The starting design was a nanobody modelled against a DUF1841 family protein from Thermoanaerobacterales. It sat on a largely helical face and the loops beside it.

Target sequence: MSNKYLRKSLLQVINNQIRNNDPPCTKQTFERLVKTSYPQKRAKEMIAAVLIEEMFYIMKQNKPFDEESFCKKLNDLG

Starting nanobody: QVQLQESGGGLVQAGGSLRLSCTYSGQTYSIYAMGWFRQAPGKERETVATINIILGIAQYADAVKGRFTISRDNAKDTVYLEMNSLKPEDTAVYYCASQRFRRSSSPWSNWGQGTQVTVSS

Modelled complex:
Amino acid sequence: MSNKYLRKSLLQVINNQIRNNDPPCTKQTFERLVKTSYPQKRAKEMIAAVLIEEMFYIMKQNKPFDEESFCKKLNDLG
Amino acid sequence: QVQLQESGGGLVQAGGSLRLSCTYSGQTYSIYAMGWFRQAPGKERETVATINIILGIAQYADAVKGRFTISRDNAKDTVYLEMNSLKPEDTAVYYCASQRFRRSSSPWSNWGQGTQVTVSS
């Protein structure tokens, strides 16, 4: 299976979250990372890595998406 | 908001097949998962199948494993439930529902109106 389609899908999700400020923590984290000298592309990749980890975790635990957990992990980046 | 519309229900004999469709529209950017649920008269609503539409990974209730397949077509904003080897106990109103990135503990938050599936013996 090619992971390039998954990477593209995840980056599209991150772009949508930033554009819509939804959840707010994604845009806040993106702006913080860029302000602290990460290139925009790398900042989005760092956020996407947290998102995919969270989705696998909730899927393995048979849980709905946990915005609070996701945002806590984003706060630890950078 | 997100709007969901089911279609494809009907009357079918035992052993037969049906394909249900659920089209979603509105603020679809926040959806990460879709699910099919069913409710028979006098019974509680139960999960049939779910799919993470980002990852493409599906999960199924034990009662339908090997007989039902959930799939997605992200280009059409549609998920399907292909039901094979139908049994009278599959008779129910089938609902689709969505999960969004917005809530930490919310279960499925947006629901369709339902489509009747009746399986005769």

Residues are numbered sequentially along each chain, without an antibody scheme. In CDR1, Y29 lay against target N16 and N20, while Y32 met target I58 and F65 and hydrogen-bonded to the F65 backbone. In CDR2, I54, L55 and I57 covered target V13, I52, M55, F56 and M59, and Q59 hydrogen-bonded to the target M59 backbone. From CDR3, F101 sat among target V13, L51, M55 and F65.

All structures and outcomes here were computed, and none was checked by experiment. Each round was built on and compared with the baseline, the best design up to that point.

## Round 1: F101W

F101W was predicted to bind more weakly. Tryptophan touched target V13, L51, M55 and F65 just as phenylalanine had, so the contacts did not explain the loss. The larger ring may have fitted less comfortably.

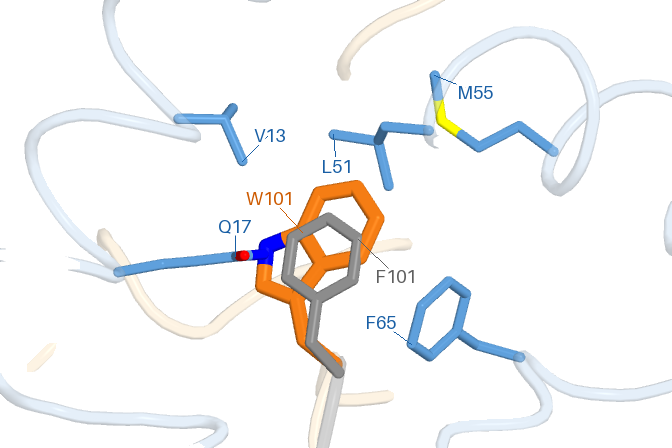
F101W beside target V13, L51, M55 and F65, with the old side chain gray, the new one orange and target residues blue. Here and below, any dashes link polar atoms that lie close in one sampled model; the description keeps to bonds found in a majority of the models.

## Round 2: Y29Q

With Y29Q, the modelled interaction got weaker. Tyrosine had rested against target N16 and N20; glutamine kept N16 and hydrogen-bonded to N20. That bond apparently could not replace the broad surface of a ring.

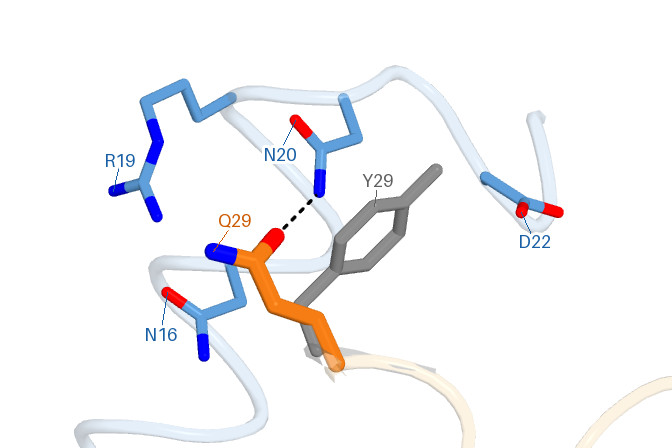
Y29Q with target N16, R19, N20 and D22.

## Round 3: I57L

I57L left predicted binding essentially unchanged and was not kept. Leucine held target M59 but lost target F56, and binder F101 lost target L51. A similarly sized hydrophobic side chain seemed sufficient here.

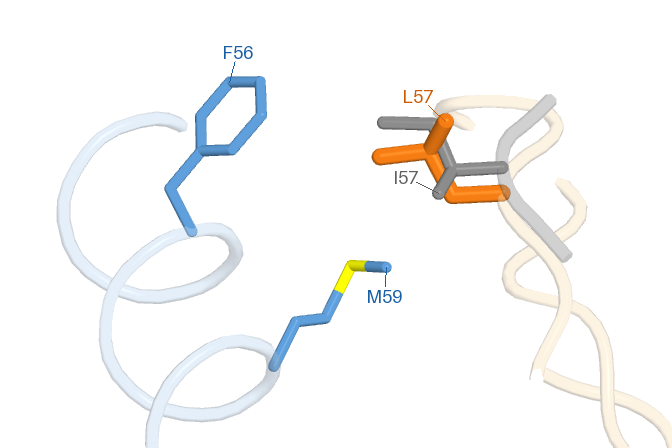
I57L with target F56 and M59.

## Round 4: I57S

I57S ranked lower. Where isoleucine had covered target F56 and M59, serine only grazed M59. It was probably too small and polar for this greasy patch.

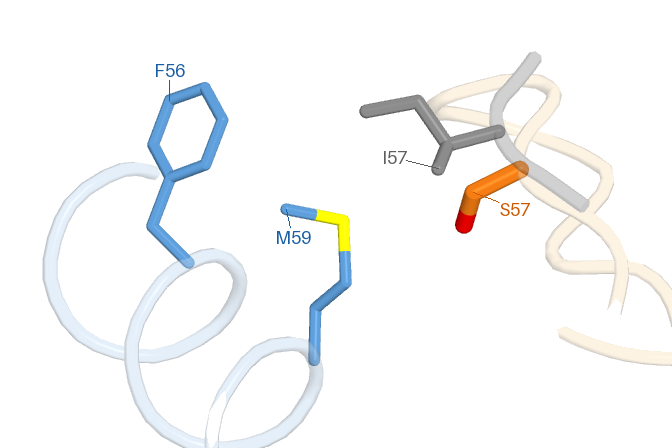
I57S next to target F56 and M59.

## Round 5: Y32S

Y32S was expected to reduce affinity sharply. The swap removed the ring lying against target I58 and F65 and the hydroxyl position that could reach the F65 backbone. The complex could no longer be modelled reliably, which suggested that the tyrosine helped anchor it.

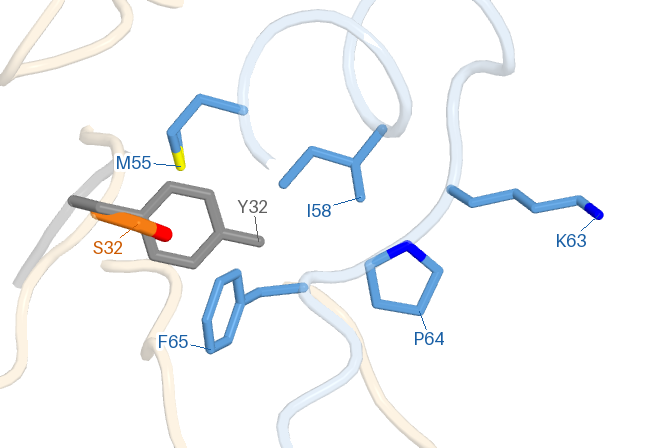
Y32S with target M55, I58, K63, P64 and F65.

## Round 6: G56F

G56F improved predicted binding and became the baseline. Glycine had made no consistent contact, whereas phenylalanine reached target Y5 and S9, plausibly burying unused helix surface. Binder Y32 also gained target M55, and the backbone of binder I54 hydrogen-bonded to target S9. These gains came despite I54 losing target M55 and binder Q59 losing its backbone hydrogen bond to the target.

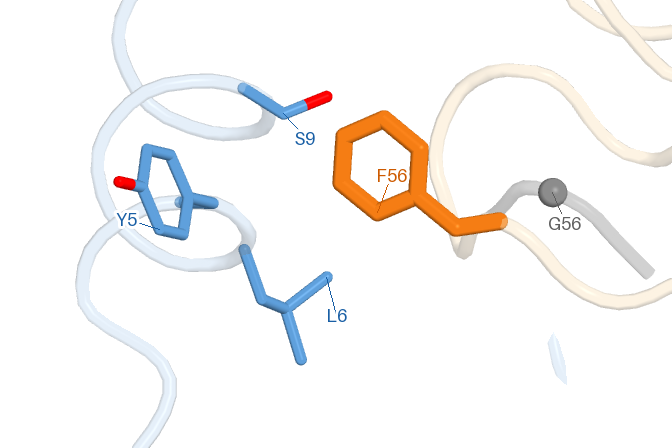
G56F with target Y5, L6 and S9.

## Round 7: Y32V

The modelled interaction got much weaker with Y32V. Valine only brushed target M55 and I58, losing both the contact and the hydrogen bond with target F65. Binder L55 also lost target M59, while binder P107 gained target K63. Hydrophobicity without tyrosine's reach appeared inadequate.

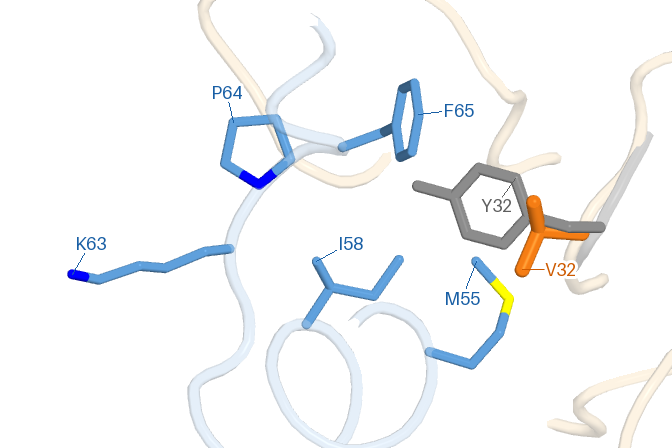
Y32V among target M55, I58, K63, P64 and F65.

## Round 8: P107I

P107I ranked about level with the baseline, which stayed in place. Proline had touched target P64; isoleucine met the neighbouring N62 and K63 instead, and binder I54 regained target M55. The exchange of loop contacts brought no evident advantage.

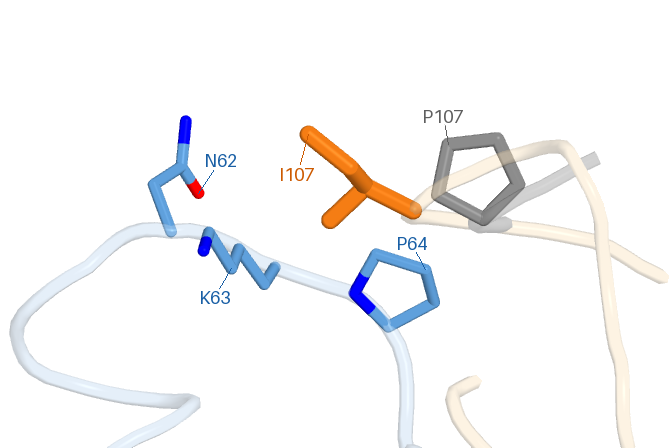
P107I beside target N62, K63 and P64.

## Round 9: Y29F+Y32V

Y29F+Y32V was predicted to bind far more weakly. F29 kept target N16 and N20 but lacked the hydroxyl for the hydrogen bond that Y29 made to target D22 in this baseline. V32 retained only target M55, and binder F101 lost target V13. Y32V alone had already caused a large drop, so the cost of Y29F remained unclear.

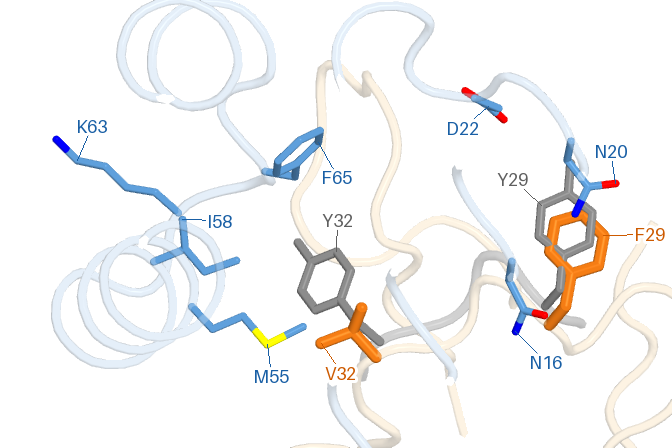
Y29F+Y32V with target N16, N20, D22, M55, I58 and F65.

## Round 10: F101L

Predicted binding was reduced by F101L. Leucine kept target L51 and F65 but lost V13 and M55, although binder I54 recovered target M55. Together with the tryptophan result, this suggested a site closely matched to phenylalanine's size and shape.

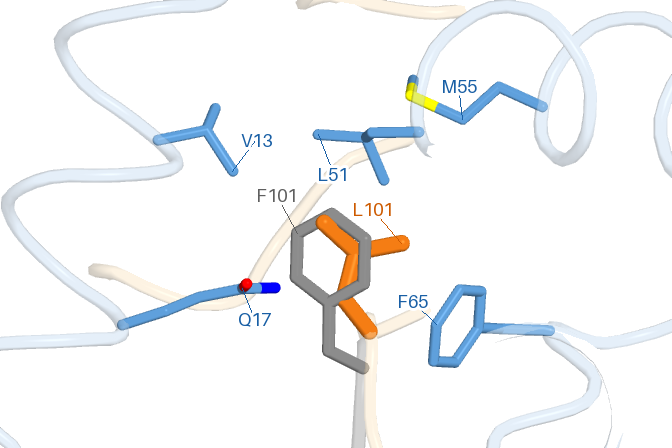
F101L with target V13, Q17, L51, M55 and F65.

## Round 11: F56Y

F56Y in the binder ranked lower. Phenylalanine had sat firmly against target Y5 and S9, while tyrosine made only glancing contact with them. The added hydroxyl may have shifted the ring away from the helix.

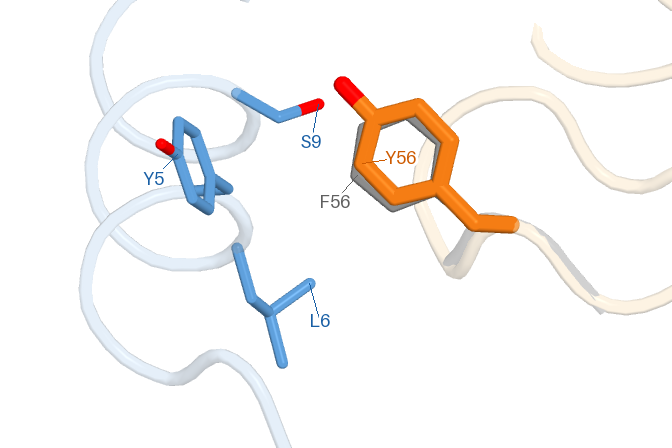
F56Y beside target Y5, L6 and S9.

## Round 12: R102P

R102P was expected to reduce affinity greatly. Arginine had formed a salt bridge with target D22, which proline could touch but not pair with, and binder L55 lost target M59. The missing charge was a likely cause, though proline may also have distorted CDR3.

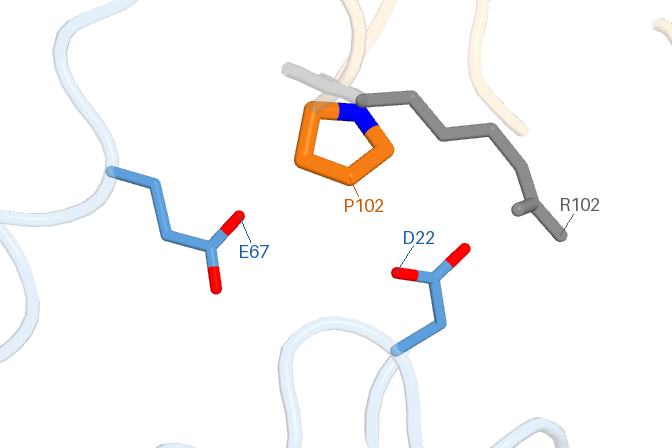
R102P with target D22 and E67.

## Round 13: I54V

I54V was predicted to bind more tightly and was carried forward. Valine preserved the backbone hydrogen bond to target S9 and the contact with target V13, and added target M55. The shorter side chain may have seated better. The M55 contact was an incomplete explanation, since it had also appeared in rounds 8 and 10 without a net gain.

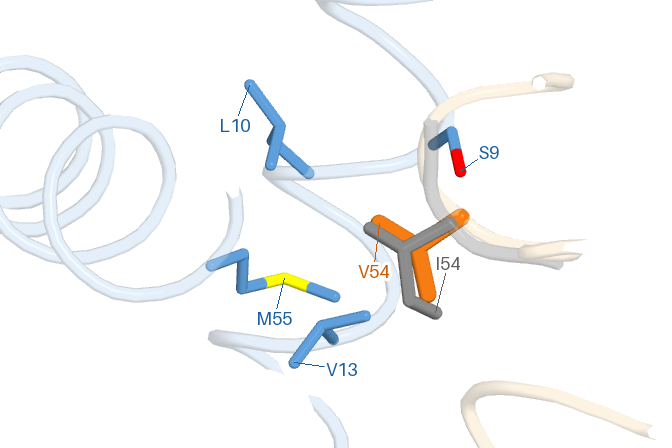
I54V with target S9, L10, V13 and M55.

## Round 14: I57R+F101L

With I57R+F101L, the modelled interaction got much weaker. Arginine still lay against target F56 and M59, while L101 again lost target V13 and M55. Binder Y32 lost target F65 altogether, although binder W108 gained a hydrogen bond to target N62. The drop exceeded that of F101L on the previous baseline, so a charge on the hydrophobic patch may have contributed, but I57R was never tested alone.

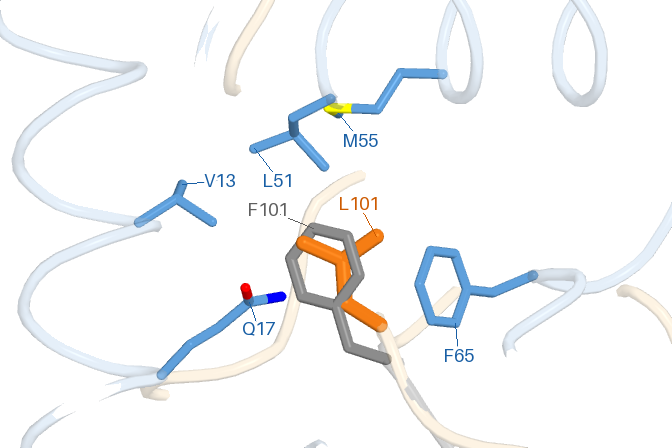
The F101L swap with target V13, L51, M55 and F65.

## Round 15: Y32H+V54L

Y32H+V54L ranked far lower. No dependable binding arrangement emerged, so the new contacts could not be read. Histidine might have fallen short of tyrosine's reach to target M55, I58 and F65, or leucine might have crowded target V13 and M55. The two effects could not be separated.

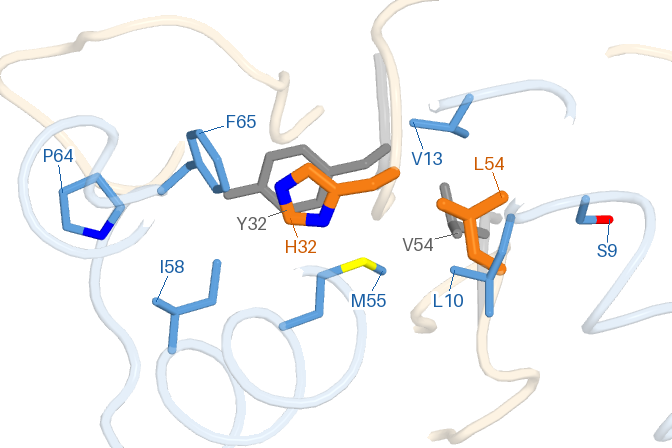
Y32H+V54L with target S9, V13, M55, I58 and F65.

## Round 16: Q59I+P107V

Q59I+P107V was expected to enhance affinity and became the baseline. Binder Q59 had only skimmed target M59, and isoleucine found no lasting partner. V107 traded target P64 for N62 and K63, while binder Y32 lost its hydrogen bond to the target F65 backbone. P107I had made the same trade without benefit, so the contacts did not explain the gain, and neither swap could be credited alone.

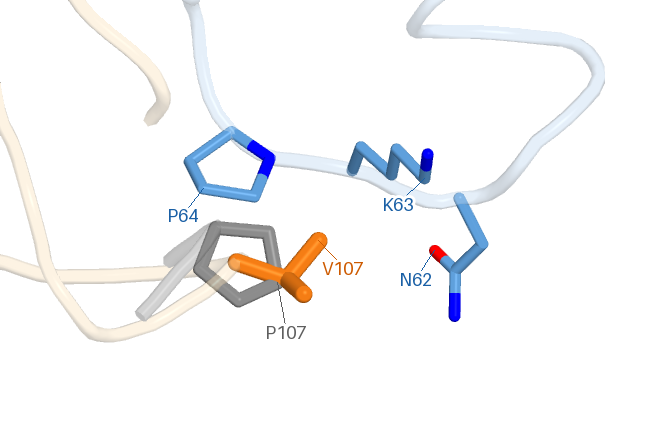
The P107V swap with target N62, K63 and P64.

## Round 17: F101Y

F101Y greatly reduced predicted binding. Tyrosine kept target F65 but left V13, L51 and M55, instead touching target D22 and P23 and hydrogen-bonding to the side chain and backbone of D22. Binder V107 gained target P64. The hydroxyl probably drew the ring out of its hydrophobic site, and the new bonds did not compensate.

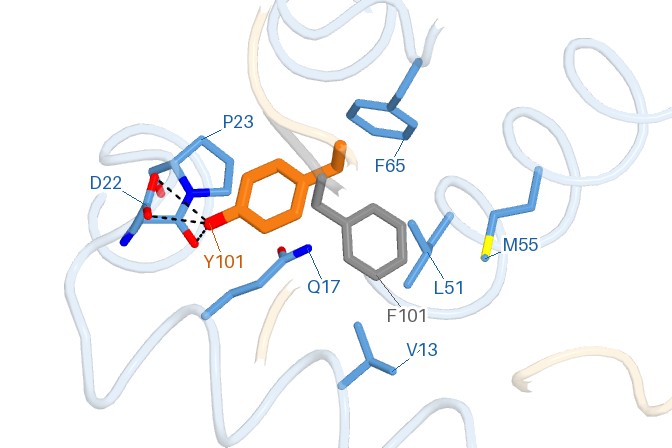
F101Y with target V13, D22, P23, L51, M55 and F65.

## Round 18: Y32V

On this baseline, Y32V was predicted to bind much more weakly. Valine kept target M55 but lost I58 and F65. Tyrosine's hydrogen bond had already been absent here, so the loss pointed to the importance of the ring's packing itself.

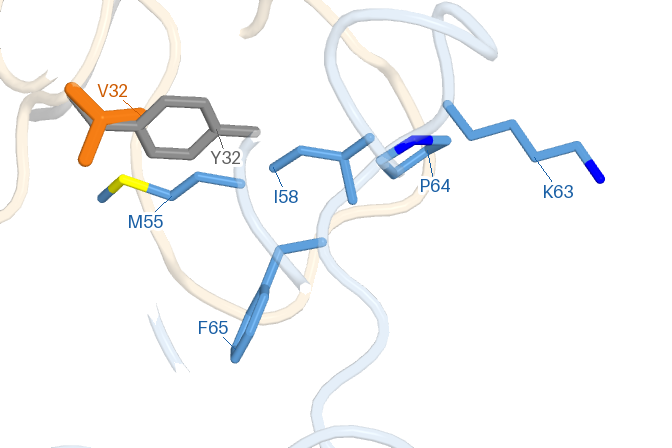
Y32V next to target M55, I58, K63, P64 and F65.

## The final design and the target's preferences

The best design came from round 16 and carried I54V+G56F+Q59I+P107V. It ranked far higher than the start, and its interface was modelled with confidence.

Final nanobody: QVQLQESGGGLVQAGGSLRLSCTYSGQTYSIYAMGWFRQAPGKERETVATINIVLFIAIYADAVKGRFTISRDNAKDTVYLEMNSLKPEDTAVYYCASQRFRRSSSVWSNWGQGTQVTVSS

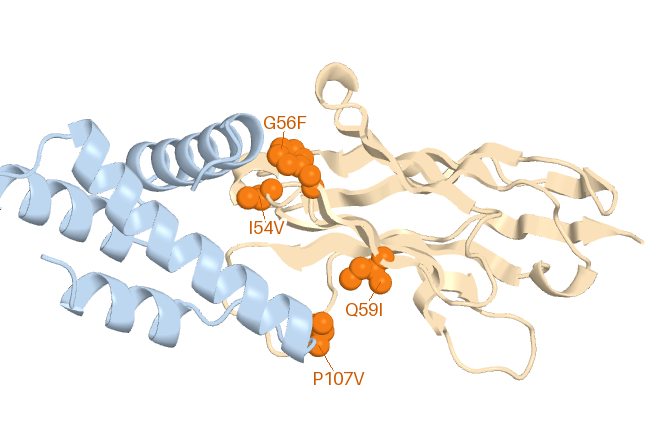
The final complex, with the target pale blue, the binder pale orange and side chains that differ from the start as orange spheres.

The predictions favored aromatic anchors on the target's hydrophobic face: binder Y32 against target M55, I58 and F65, and binder F101 among target V13, L51, M55 and F65. In CDR2, they favored a compact valine at 54, phenylalanine at 56 against target Y5 and S9, and isoleucine or leucine at 57 over target M59. Binder L55, never varied, covered target I52, M55, F56 and M59.

At the polar edge, they favored binder Y29 along target N16 and N20 and binder R102 paired with target D22. Binder I59 and V107 were supported only as a pair.

The swaps to avoid, by these predictions, were smaller side chains at binder position 32, a larger or smaller one at 101, an added hydroxyl on the rings at 56 or 101, serine at 57, glutamine at 29 and proline at 102. New hydrogen bonds did not make up for lost ring packing.